A binder for this part of a Bacteroidota 1,4-alpha-glucan branching enzyme has to satisfy two kinds of chemistry at once. The site's strands set nonpolar side chains beside arginine and lysine, while the surrounding loops carry acidic groups. Covering the nonpolar surface releases water favorably, but covering a charge is costly unless the binder supplies a partner for it. The binder here is a nanobody, and all its structures and outcomes are predictions, with no measured affinity behind them.

Target sequence, possibly one domain of the enzyme: METSKQTSNHQQIKQWAEERNGVPTRIKGTGNSTSDGVLRIHFPEHSNADDFEEISWDDFFETFDDKNLNFLYQDEKEDGETSTFHKFVNKD

Starting nanobody: QVQLQESGGGLVQAGGSLRLSCAASGSISGMITVDWDRQAPGKQRELVATISGPRNTLYADSVKGRFTISRDNAKNTVYLQMNSLKPEDTAVYYCNANVLLSSGHYLDYWGQGTQVTVSS

Modelled complex:
Amino acid sequence: METSKQTSNHQQIKQWAEERNGVPTRIKGTGNSTSDGVLRIHFPEHSNADDFEEISWDDFFETFDDKNLNFLYQDEKEDGETSTFHKFVNKD
Amino acid sequence: QVQLQESGGGLVQAGGSLRLSCAASGSISGMITVDWDRQAPGKQRELVATISGPRNTLYADSVKGRFTISRDNAKNTVYLQMNSLKPEDTAVYYCNANVLLSSGHYLDYWGQGTQVTVSS
């Protein structure tokens, strides 16, 4: 993970995702409030959306903060193309 | 306490096959998502395959048609079947999972990695 970046900045995460056509989601059936559930950024060009529930960025970040997460990500692949690699990790 | 244990790595000749396993143990109700990533020496970590929800799978373009991710919910285990292996598949393979605990909480866990080496 030495080449990956980490951030908890909401605008930075949102901008990274939207530049890649990413949509804020949670996995269906994993939440029972706006600040709950298993978060995903879904990229429609890579997979279908059958198991994902689209949520607002506000709800996404409420859950992100409540679960004390950091966002681990890469801007580019090894070949220079745009990367969608990301993980949600617990803050240290 | 939940643990993820990877297994199935090793040395194989090009064209061969390996099956990796990622098994979750402890007081869990299920695995919500499982990712297989890989990292070769001097390279950045990359996603290989994901299974999320009941049937949503995603594969890196470099492995489509050769690798298959599947799950056995009864064993809390996810498999990565790797066929037609190439020297460029040489890497440490990691699983990471979001797990539903018996307590009802969702938590992320990371494996330690298993080495796959494909000789030409």

Residues are numbered sequentially along each chain, not by an antibody scheme. Every swap is in the binder, and each mutant is built from and compared with the best design so far.

Initially, binder D35, D37 and N96 converge on target K87. Binder I32, N98 and Y106 surround target V38, CDR2 meets the loop around target D51, and framework Q44 and R45 engage target Q74.

## N56->M + Y106->V

With N56->M + Y106->V, the mutant ranks lower. Originally, N56 in CDR2 lies against target D51 and F52, its backbone hydrogen-bonding to D51, and Y106 in CDR3 covers target T30 and V38. The mutant cannot be placed reliably, so neither swap can be singled out.

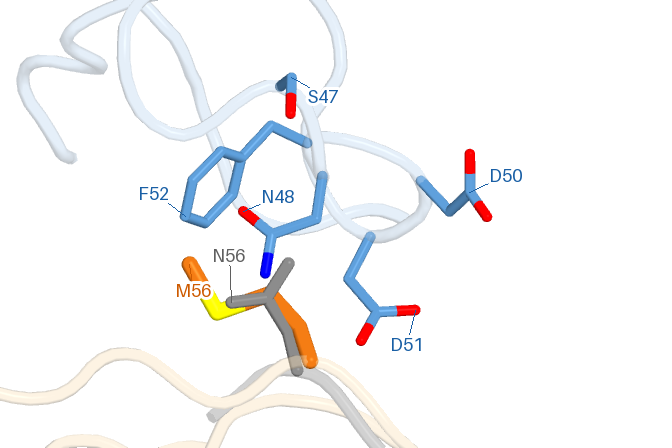
N56->M near target D51 and F52, with the old side chain gray, the new one orange and target residues blue. Here and below, any dashes link polar atoms that lie close in one sampled model; some don't hold up in repeat predictions, and the text doesn't count them.

## Y106->V + D108->E

Predicted affinity falls with Y106->V + D108->E. Valine keeps target V38 and makes a backbone hydrogen bond to target K67, but leaves T30. Glutamate at CDR3 position 108 only grazes target F88, V89 and N90, gaining little over aspartate. Binder N56 also loses target F52, and the cause of the decline remains uncertain.

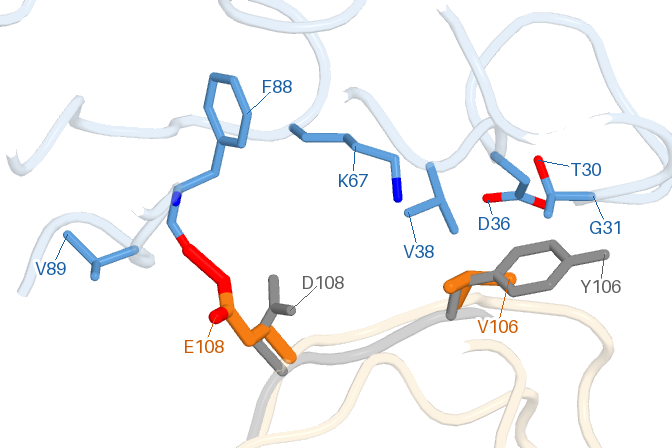
Y106->V + D108->E with target T30, V38, K67, F88 and V89.

## N96->W + Y106->L

The mutant N96->W + Y106->L underperforms in silico. Tryptophan rests against target K87 without the hydrogen bond that N96 in CDR3 provides, plausibly leaving the charge less well satisfied. Leucine trades target T30 for S35 and G37 while keeping V38, and binder I32 loses target I27.

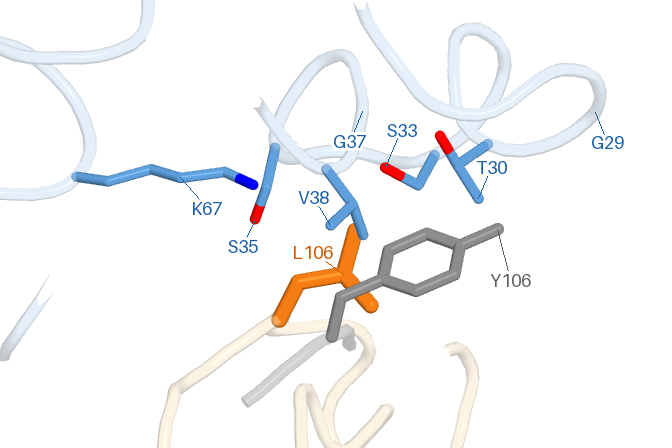
Y106->L among target T30, S35, G37 and V38.

## D35->S + D108->R

D35->S + D108->R ranks far worse. No dependable complex emerges. Serine cannot reproduce the salt bridge from D35 in CDR1 to target K87, and arginine adds positive charge near the same strand. Either could disfavor this basic surface.

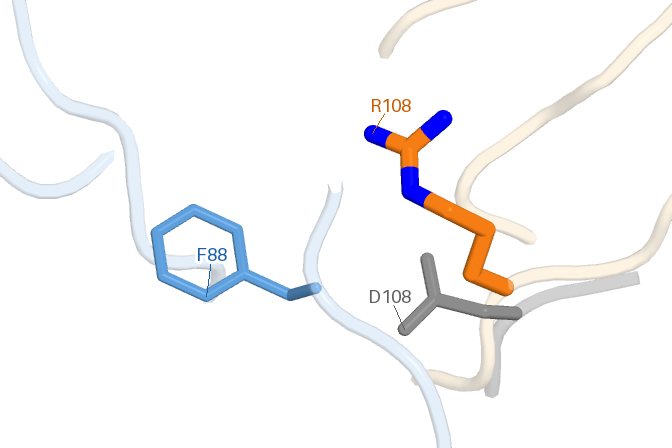
D108->R near target F88, with the mutant laid onto the earlier design's pose.

## L58->N + Y106->V

The ranking holds about level for L58->N + Y106->V. In CDR2, N58 keeps target S47 and exchanges contact with H46 for a hydrogen bond to the target's N48 backbone. V106 again meets target V38 and K67, and binder S52 gains a hydrogen bond to target D51. Tyrosine thus seems dispensable at 106, though the new polar contacts may mask a cost.

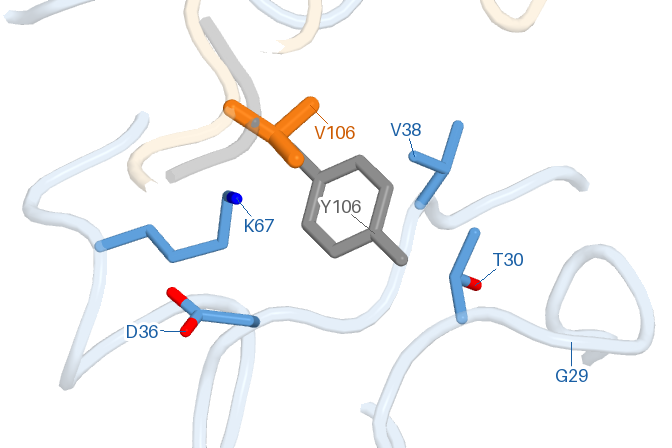
Y106->V with target T30, V38 and K67.

## D35->L + N96->E

By the model, D35->L + N96->E is much less likely to bind. Both original side chains make polar bonds to target K87. Glutamate might in principle replace the lost charge, but the mutant's placement is too uncertain to show this. The lysine may need its partners in a particular geometry.

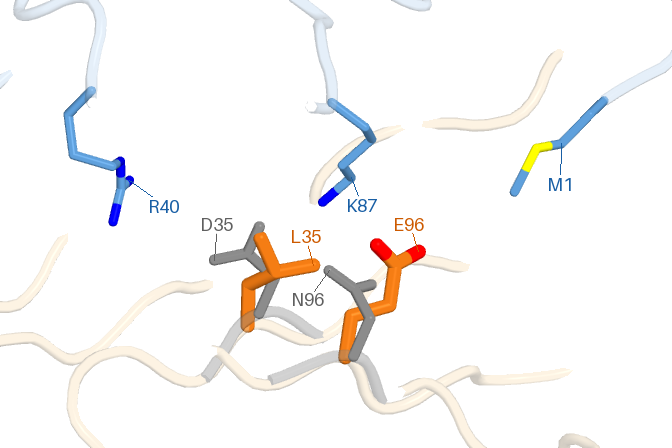
D35->L + N96->E near target R40 and K87, with the mutant laid onto the earlier design's pose.

## I32->R + Y106->V

Predicted affinity drops sharply with I32->R + Y106->V. I32 in CDR1 covers target I27 and V38, a nonpolar patch poorly suited to arginine's charge. The binding geometry is unresolved, but V106 has appeared without such a large loss, so suspicion falls mainly on R32.

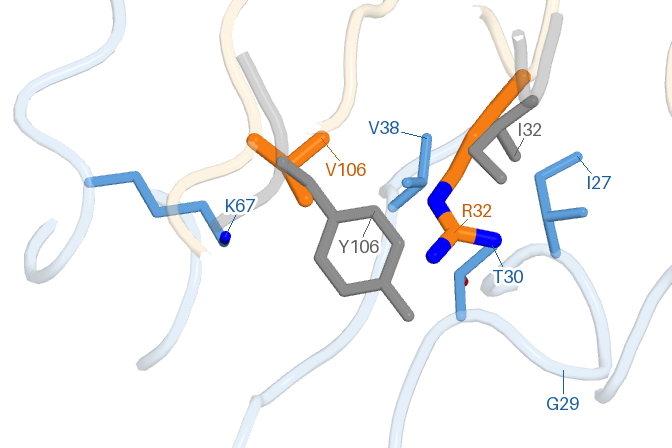
I32->R + Y106->V with target I27, T30 and V38.

## R55->K + N56->I

R55->K + N56->I ranks far lower. These CDR2 swaps alter a salt bridge to target D50 and the neighboring contact with target D51 and F52. Lysine keeps the charge with a different reach, while isoleucine's branching may strain the loop. Without a credible model of the complex, both explanations are tentative.

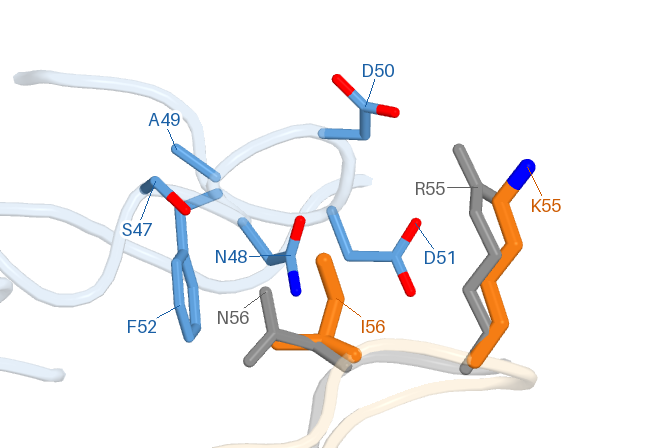
R55->K + N56->I with target D50, D51 and F52.

## Y106->L + D108->F

Y106->L + D108->F outperforms the starting design in silico and becomes the best design so far. Where aspartate only brushed the target, F108 lies against target K87 and V89 and hydrogen-bonds through its backbone to target N90. Its ring suits both valine and the hydrocarbon stem of lysine. Binder L107 and W110 gain target N90 and L72, respectively, while L106 keeps V38 but gives up T30. The contacts point toward F108, although it is not tested alone.

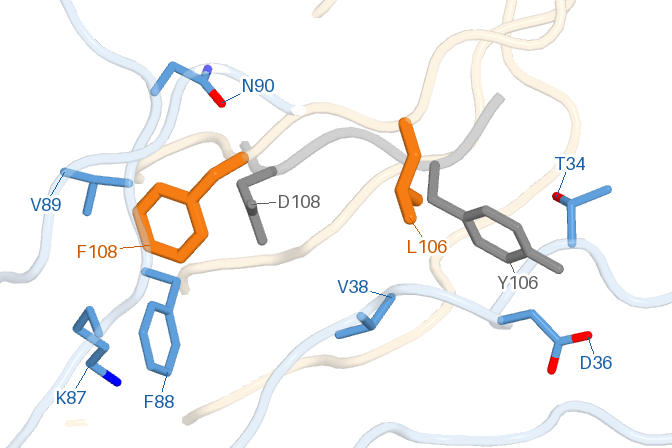
Y106->L + D108->F with target V38, K87, V89 and N90.

## L58->I + L100->I

L58->I + L100->I leaves predicted affinity essentially unchanged, and is not kept. Position 58 shifts from target H46 to S47. In CDR3, L100 only skims target T34 and isoleucine finds no lasting partner, so reshaping these nonpolar groups appears to matter little.

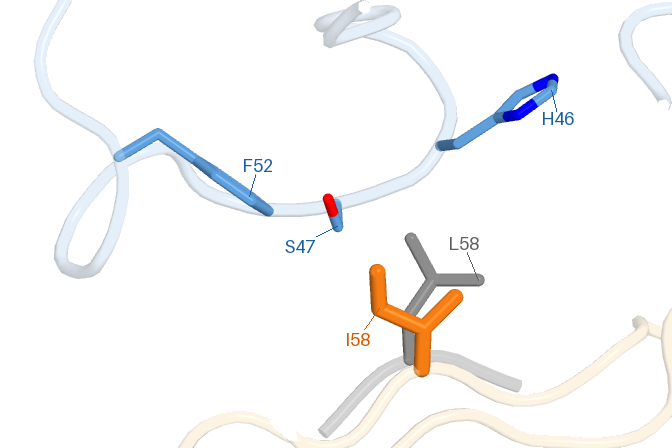
L58->I with target H46, S47 and F52.

## T33->V + S52->M

Predicted affinity rises with T33->V + S52->M, and both swaps are carried forward. In CDR1, valine replaces threonine's hydroxyl with a methyl and adds target V38 to its contact with I27. In CDR2, methionine reaches target I27, D51 and F52, where serine made only glancing contact. Binder N56 also gains a hydrogen bond to target D51. Fuller burial of the nonpolar patch is the likely benefit.

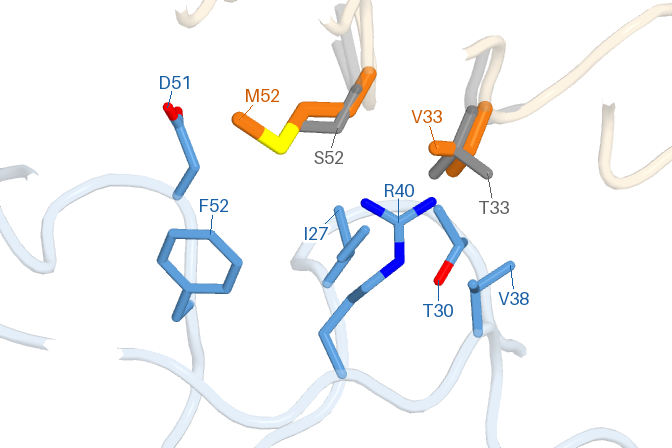
T33->V + S52->M with target I27, V38, D51 and F52.

## N56->Y + N98->L

The mutant N56->Y + N98->L ranks worse. Tyrosine reaches target F52, but now bonds to target D51 through the backbone instead of an amide side chain. Leucine in CDR3 meets target V38 just as N98 does, while binder V33 loses target I27 and V38. The added bulk may disturb the fit of neighboring residues.

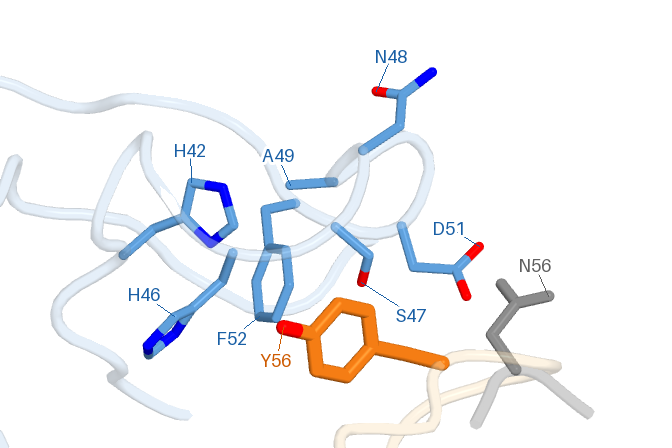
N56->Y with target D51 and F52.

## L106->W + L107->W

L106->W + L107->W underperforms by a wide margin in silico. W106 extends beyond target V38 to G37, K67 and L69, hydrogen-bonding to the G37 backbone, and W107 retains target N90. Binder N96 loses its close fit against target K87. Crowding in CDR3 is possible, but the contacts do not explain so large a decline.

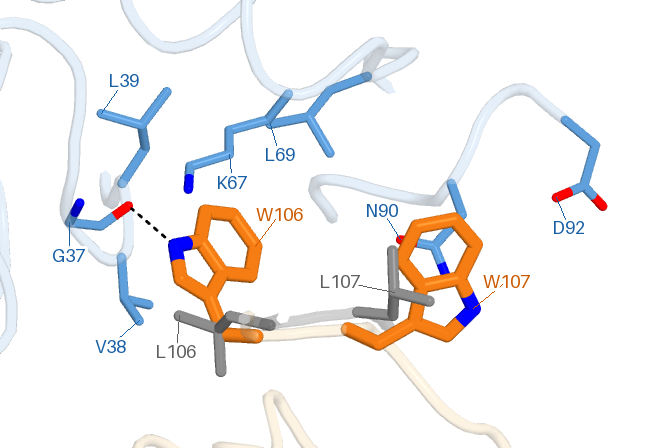
L106->W + L107->W with target G37, V38, K67, L69 and N90.

## M52->N + N98->V

M52->N + N98->V makes binding far less likely, by the model. N52 hydrogen-bonds to target R40 and keeps F52, but abandons I27 and D51. Binder N56 also loses its hydrogen bond to target D51. V98 still touches target V38, though it has no polar group to offer. The new bond apparently cannot repay these losses.

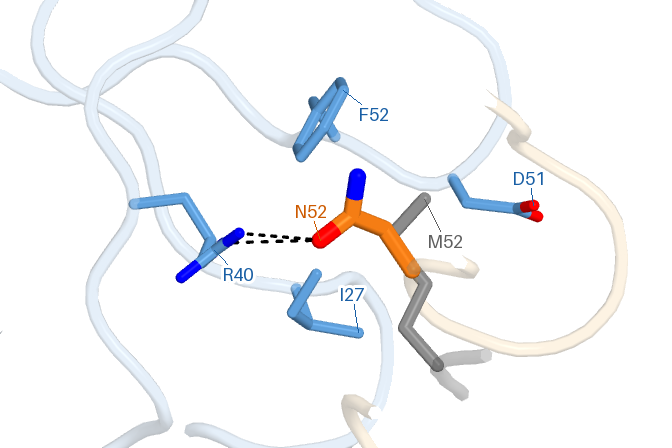
M52->N with target I27, R40, D51 and F52.

## L58->D + F108->E

The ranking falls steeply with L58->D + F108->E. Glutamate preserves the backbone hydrogen bond to target N90 but loses K87 and V89, and binder W110 parts from target L72. D58 leaves target F52 and scarcely reaches S47. Both swaps put charge in place of nonpolar contact, which probably accounts for the result.

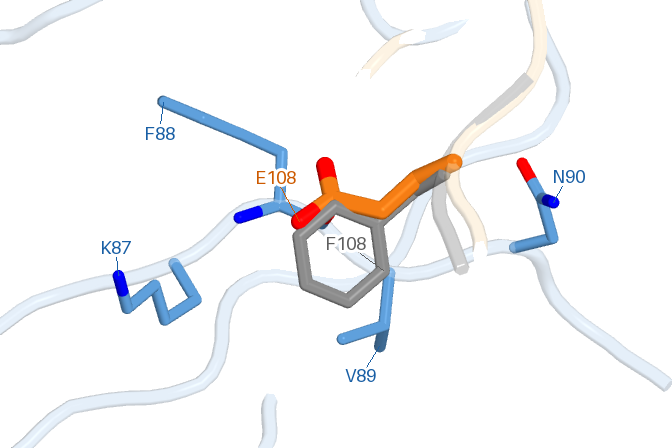
F108->E with target K87, V89 and N90.

## I32->L + L107->N

I32->L + L107->N ranks about the same, so neither swap is retained. Leucine touches target T30 as isoleucine now does, and N107 keeps only a faint contact with target N90. The leucine at 107 therefore seems to contribute little.

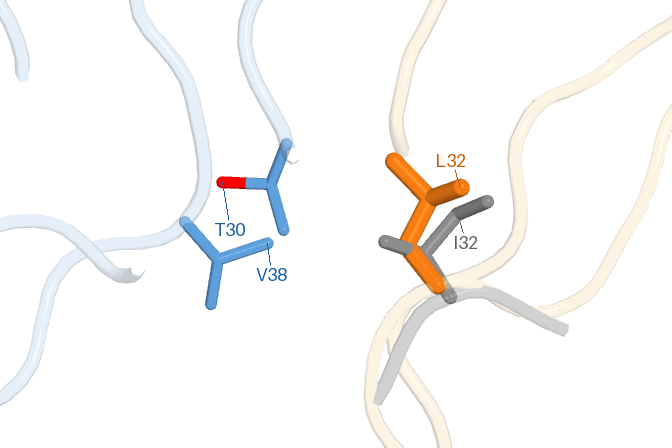
I32->L with target T30 and V38.

## I32->L + P54->D

I32->L + P54->D performs on a par with the best design so far in silico, and is set aside. L32 again meets target T30. At CDR2 position 54, neither proline nor aspartate has a steady target partner, which may explain why the added charge is tolerated.

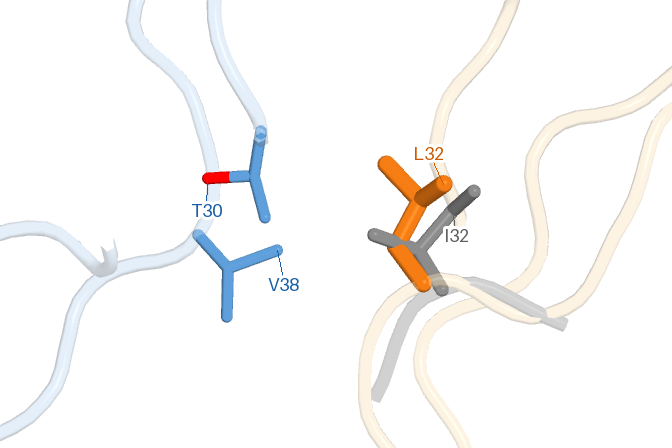
I32->L beside target T30 and V38.

## N96->R + L107->I

For N96->R + L107->I, predicted affinity falls heavily. The model finds no trustworthy arrangement. Arginine puts a positive group where asparagine hydrogen-bonds to target K87, so repulsion is a likelier cause than the conservative swap beside target N90.

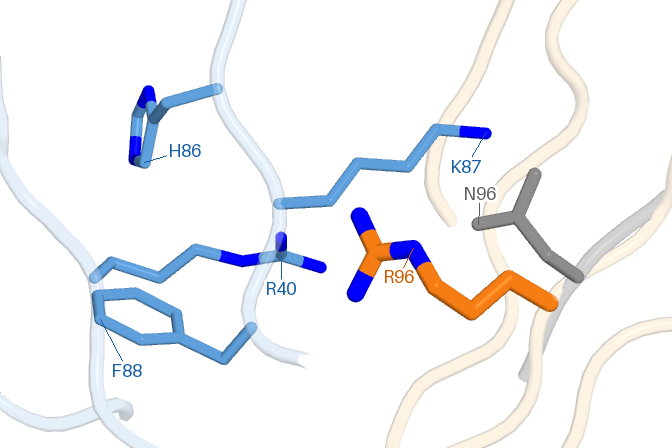
N96->R near target R40 and K87.

## I32->L + L100->R

I32->L + L100->R ranks higher and is adopted. Where leucine had no lasting contact, R100 forms a salt bridge with target D36 and a hydrogen bond to the target's T30 backbone, despite lying near the like charge of target K67. L32 adds target V38 to T30, and binder N98 gains a hydrogen bond to target R40. Since L32 brought no gain in earlier pairings, arginine is probably the main contributor.

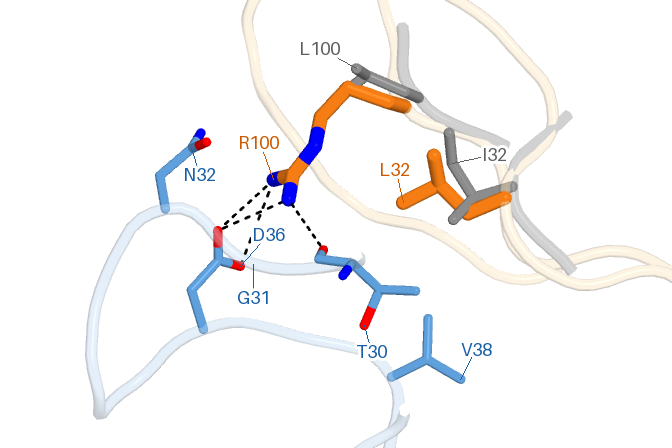
I32->L + L100->R with target T30, D36 and V38.

## The design and its site

This last mutant is the best overall, ranking far above the start with a confidently predicted interface. It carries I32->L + T33->V + S52->M + L100->R + Y106->L + D108->F.

Final sequence: QVQLQESGGGLVQAGGSLRLSCAASGSISGMLVVDWDRQAPGKQRELVATIMGPRNTLYADSVKGRFTISRDNAKNTVYLQMNSLKPEDTAVYYCNANVRLSSGHLLFYWGQGTQVTVSS

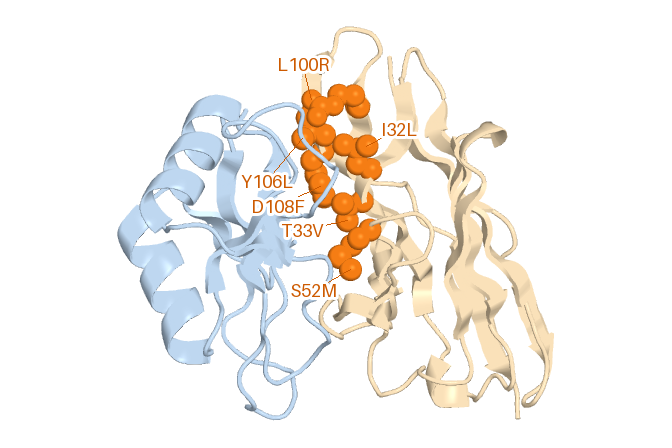
The final complex, with the target pale blue, the binder pale orange and side chains that differ from the start as orange spheres.

The predictions favor a polar center with nonpolar flanks. Target K87 wants acidic partners at binder 35 and 37 and a small hydrogen-bonding side chain at 96, while binder D35 and N98 also serve target R40. Around this center, they favor aliphatic residues at binder 32, 33 and 106 over target V38, methionine at 52 across target I27 and F52, and phenylalanine at 108 against target K87 and V89. At the edges, binder R100 suits target D36, and N56 suits target D51. Framework Q44, R45 and W110 also contribute contacts, though they are never varied.

Binder 54 and 107 appear more permissive. The model disfavors mutants that remove D35, replace N96, put charge at 32 or 108, shorten M52 to a polar residue, or place tryptophans at both 106 and 107. Because all swaps come in pairs, these preferences for individual positions remain inferences.